# Substitutions in a minibinder against a bacterial pyrophosphokinase

## Sequences and site

Target, bacterial 2-amino-4-hydroxy-6-hydroxymethyldihydropteridine pyrophosphokinase: MSRAVLGLGSNLGQRQDNIMNAVHAVERLPETTVIVSSSLYETTPIDVPNEQDDYLNACMVIMTELSPHALLGACLGIEAAMGRERKIPHDSRTIDIDLLIYEGVVNCDAELTVPHPQMLKRAFVLVPLSEIFTNGVAIGVDFSAELSRLDTTGIHLF

Starting binder, 67 residues: MTLEELGEKIFELRKELREAKKRGDREAKRRVKVQLLSYMREGMRRFARPGSLAFYIFKRIYRELER

The site centers on the target's strand from T33 to S37, between a helix carrying I19, M20, V23, H24 and E27 and a patch that includes R3, M63 and I132. Binder helix 1 meets the strand and the patch, while helix 3 lies along the target helix. All structures and effects on binding come from a prediction model's assessment of the interface, and none is measured.

Each candidate is made from, and compared with, the baseline, meaning the best design so far. Substitutions always refer to the binder.

## The nonpolar contacts and their polar edges

With L3A, the binder is predicted to hold the target far more loosely. The leucine in helix 1 rests against target V36, E131 and I132, whereas the alanine variant has no reliable placement. A methyl group is probably too small to cover this patch, and L3 stays.

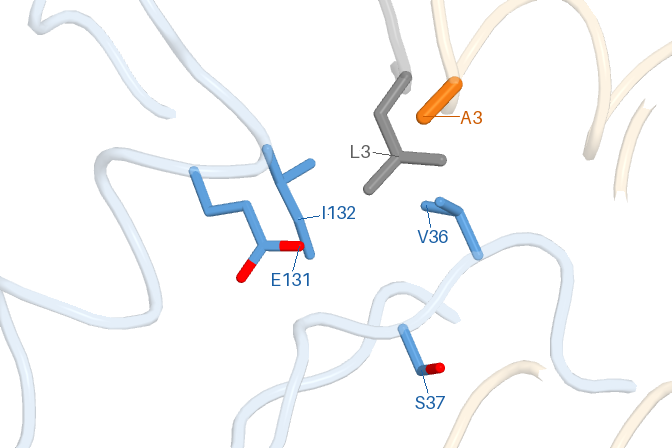
L3A near target V36, S37, E131 and I132, with the old side chain gray, the new one orange and target residues blue. Here and below, any dashes link polar atoms that lie close in one sampled model; the text goes by what most predictions agree on, which may be fewer bonds.

Y56F leaves predicted binding about the same. The tyrosine in helix 3 lies against target M20 and V23 and hydrogen-bonds to H24; phenylalanine keeps only the M20 contact. The hydroxyl appears dispensable, and the baseline stands.

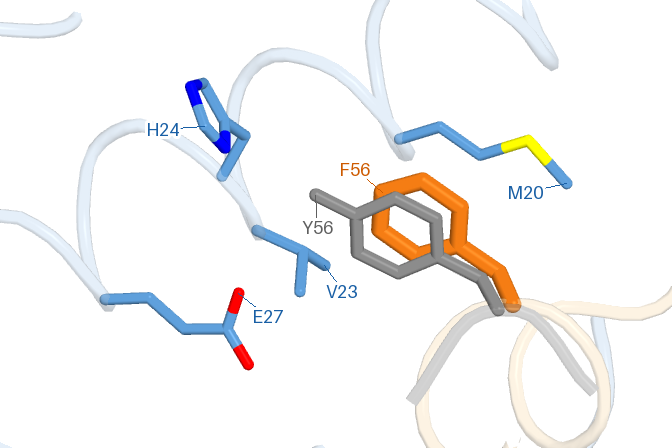
Y56F beside target M20, V23, H24 and E27.

With L53F in place, the binder is expected to bind about as well as before. The leucine in helix 3 contacts target I19, M20, V23 and S37, and the ring extends this to S39, L40 and A58. The wider coverage brings no evident benefit, so L53 is retained.

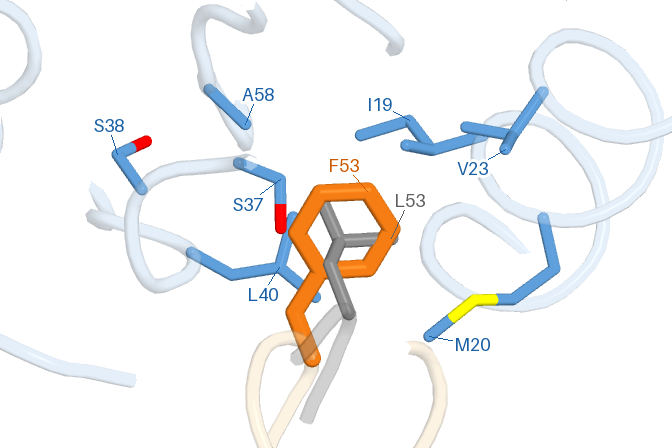
L53F among target I19, M20, V23, S37, L40 and A58.

For R60T, the prediction is looser binding. The arginine in helix 3 forms a hydrogen bond with target H24 and a salt bridge with E27, while threonine makes no lasting contact. It presumably lacks the reach and charge for this polar edge, and is not adopted.

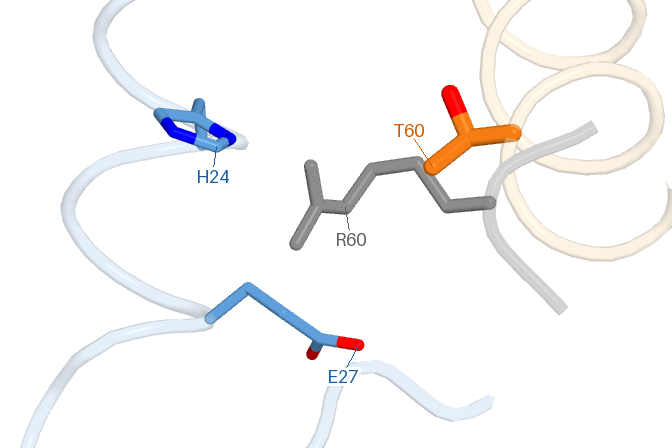
R60T opposite target H24 and E27.

E8D+L53K renders the binder far less potent in the model, which finds no dependable arrangement for the complex. Aspartate shortens the helix 1 side chain that pairs with target R3, and lysine brings a charge to target I19, M20 and V23. Burying that charge is a likely cost, but the two effects cannot be separated. Neither substitution is kept.

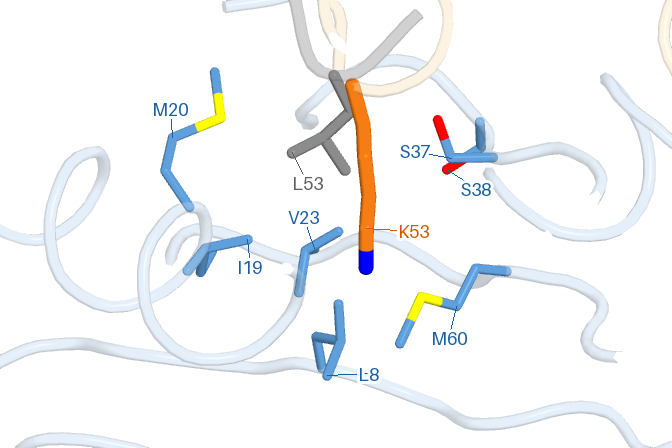
L53K, laid onto the earlier design's pose, near target I19, M20, V23 and S37.

With F11L in place, the binder is expected to bind less well. Both side chains reach from helix 1 to target T33, I35 and M63, so the contacts alone do not explain the loss. The broad ring may cover this surface more fully, and F11 remains.

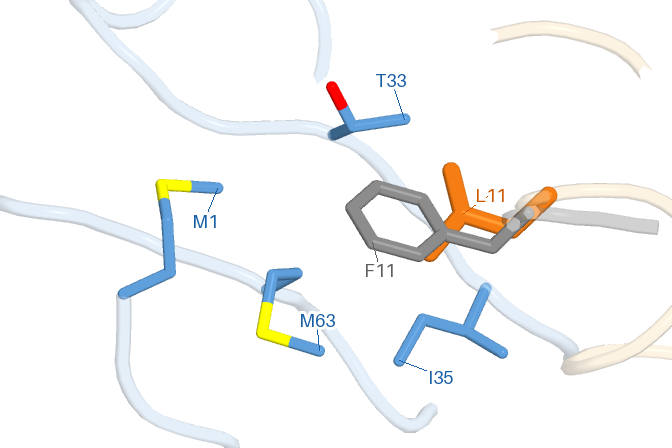
F11L against target M1, T33, I35 and M63.

## Helix 3 and its surroundings

For A54P, the model predicts tighter binding. Alanine only grazes target S37, whereas proline sits against S38 and S39. Proline also suits the first turn of a helix, so it may steady the start of helix 3 while adding contact. This candidate becomes the baseline.

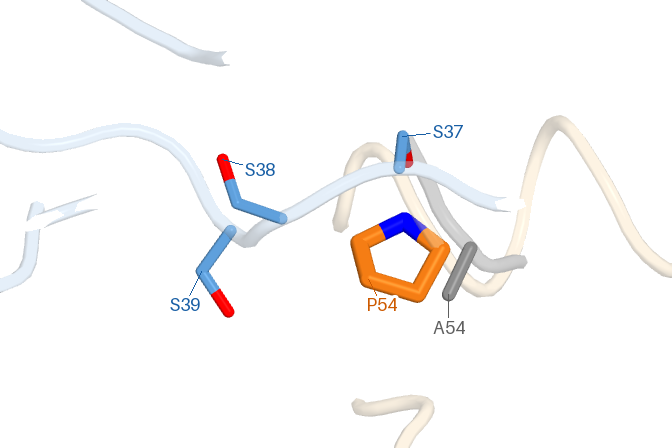
A54P next to target S37, S38 and S39.

Y56F, now alongside P54, makes the binder neither more nor less potent in the prediction. The ring's contact shifts from target V23 to M20, and binder R49 picks up target L157. The hydroxyl again seems to matter little, and the baseline keeps Y56.

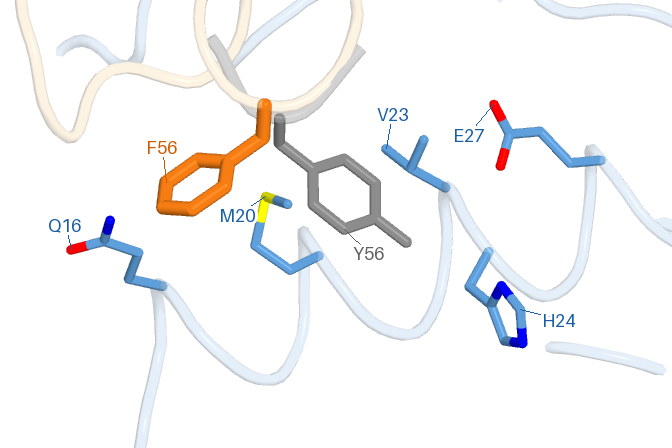
Y56F near target Q16, M20, V23, H24 and E27.

With L53F on this baseline, the binder is expected to bind worse. Leucine here contacts target S37 and L40, and phenylalanine adds I19, M20, V23 and A58. Binder L3 gains target E131, but binder Y56 loses target V23. The ring may compete with its neighbor for space in this setting, and it is not carried forward.

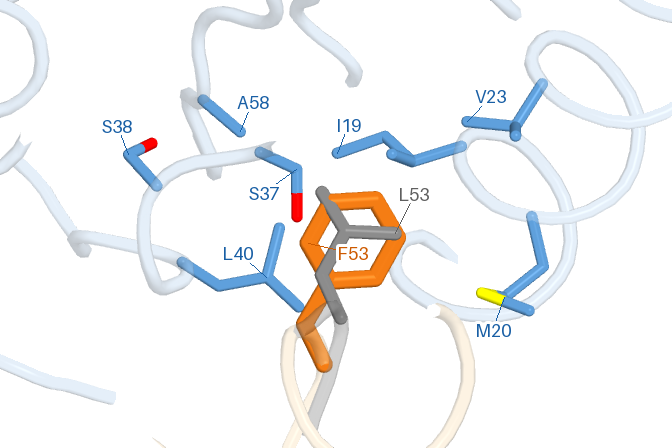
L53F surrounded by target I19, M20, V23, S37, L40 and A58.

For R14G+S52Y, predicted binding is far looser, and the binder cannot be placed with confidence. Beforehand, R14 in helix 1 only skims target T33 and V34, as loop residue S52 does target M20. Glycine could destabilize the helix, or tyrosine could crowd the approach to helix 3; the pair does not reveal which. The baseline is unchanged.

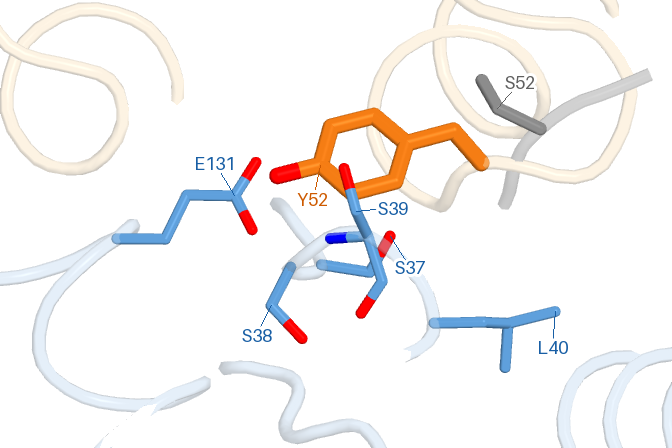
S52Y, laid onto the earlier design's pose, near target S37, S38, S39, L40 and E131.

I57V renders the binder more potent in the model. Both side chains make only glancing contact from helix 3 with target V23, V34 and S37, and valine trades E27 for I35. These small changes do not account for the gain, although a smaller residue might let the helix settle more comfortably. V57 joins P54 in the baseline.

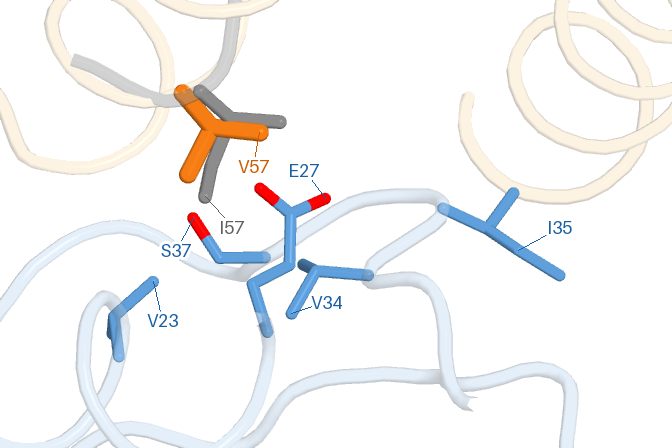
I57V facing target V23, E27, V34, I35 and S37.

## Helix 1 and position 53

With R18Y+L53F in place, the binder is expected to bind much as the baseline does. R18 has no persistent partner, while Y18 lies against target M1 and hydrogen-bonds to E65. F53 gains target M20, V23 and A58 but gives up S37. Binder I10, F11 and R14 also gain contacts, while binder E4 and E8 lose their salt bridges to target R3. Gains and losses may cancel, and the pair is set aside.

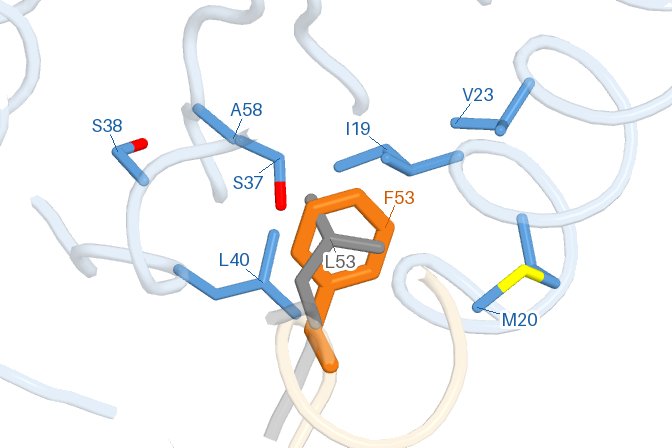
L53F, from the R18Y+L53F candidate, among target I19, M20, V23, S37, L40 and A58.

For I10L, predicted binding matches the baseline. Neither isomer keeps steady contact with the target, which probably explains why the change in branching makes little difference. I10 stays.

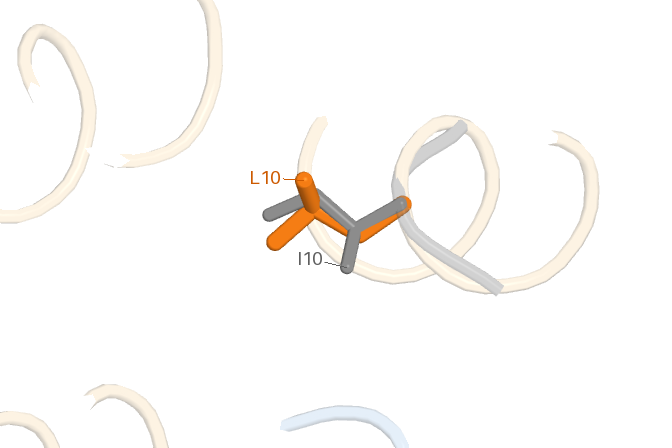
L10 replacing I10 in the binder, with no target residue close enough to be drawn.

E8Q leaves modelled potency essentially unchanged. The glutamate's salt bridge to target R3 gives way to light contact with R3, I35 and M63, and binder F11 gains target M1. The charge pair therefore seems nonessential, though the baseline retains E8.

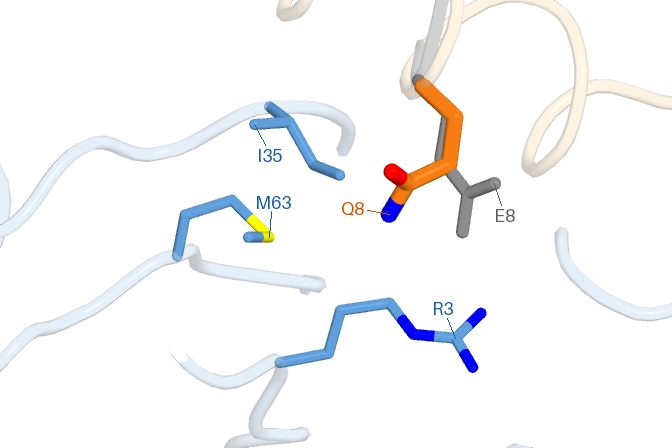
E8Q near target R3, I35 and M63.

With L3Y+L53F in place, the binder is expected to bind far worse. Y3 keeps the leucine's contacts with target V36 and I132 and adds a hydrogen bond to the S37 backbone. F53 spreads onto target M20, V23 and S39, and binder Y56 bonds to target H24. However, binder E4, R14 and G51 lose hydrogen bonds to target I132, V34 and Q16, respectively. Two larger rings, both touching target S37, may displace the binder, and the pair is dropped.

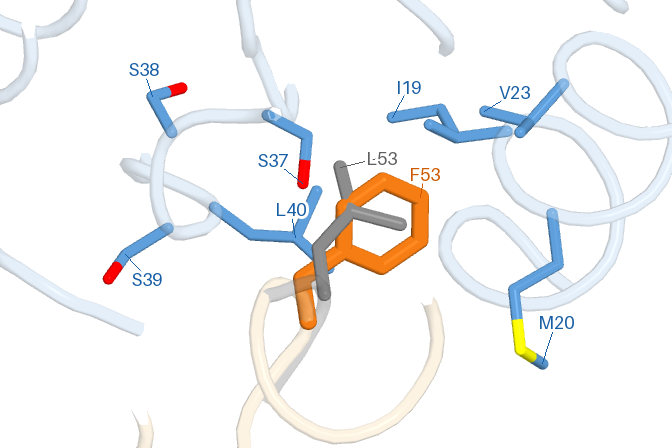
L53F, from the L3Y+L53F candidate, near target I19, M20, V23, S37, S39 and L40.

For L3Y+R18Y, the prediction is tighter binding. Y3 covers target V36, E131 and I132 and again bonds to the S37 backbone. Y18 replaces an unengaged arginine, contacting target M1 and hydrogen-bonding to E65. Binder E4 trades target R3 and I132 for hydrogen bonds to T134, and binder I10 reaches target I35. The tyrosines may secure helix 1 at two separate points, but neither is tested alone, so the gain belongs to the pair. Both enter the baseline.

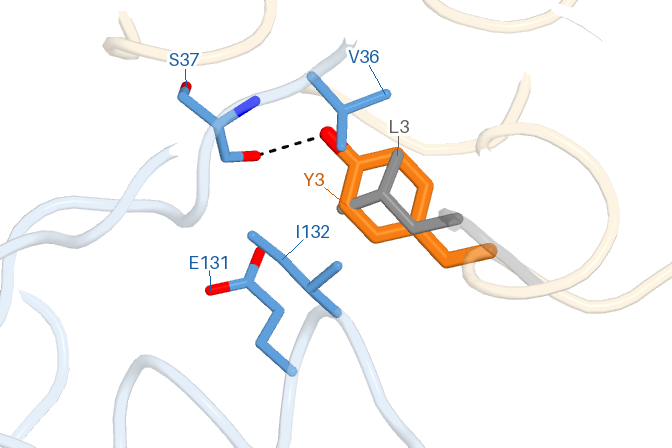
L3Y, from the L3Y+R18Y candidate, against target V36, S37, E131 and I132.

## The complete interface

The best design carries L3Y+R18Y+A54P+I57V. It is predicted to bind far better than the starting binder, with a confidently modelled interface.

Final binder: MTYEELGEKIFELRKELYEAKKRGDREAKRRVKVQLLSYMREGMRRFARPGSLPFYVFKRIYRELER

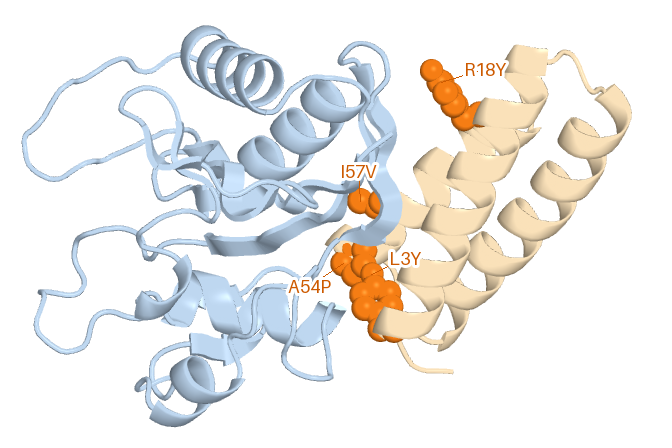
The final complex, with the target pale blue, the binder pale orange and side chains that differ from the start as orange spheres.

## What the target wants from a binder

Along helix 1, the predictions favor a large side chain at position 3, covering target V36 and I132, and phenylalanine at position 11, over target I35 and M63. Tyrosines at positions 3 and 18 are favored together, offering rings for packing and hydroxyls for the target's S37 backbone and E65. In the final model, binder E4 and R14 add hydrogen bonds around target T134 and T33, and binder F58 from helix 3 also contacts target V36.

Along helix 3, the predictions favor leucine at position 53, by target I19 and L40, proline at 54, against target S38 and S39, and valine at 57. Position 60 favors a long, positive side chain that reaches target H24 and E27. The hydroxyl at position 56, the charge at 8 and the branching at 10 appear to matter little.

The predictions argue against alanine at position 3, leucine at 11 and threonine at 60, and against the pairs E8D+L53K, R14G+S52Y and L3Y+L53F. Phenylalanine at position 53 touches more of the target, yet no candidate carrying it improves predicted binding, which suggests that fit matters more here than breadth of contact.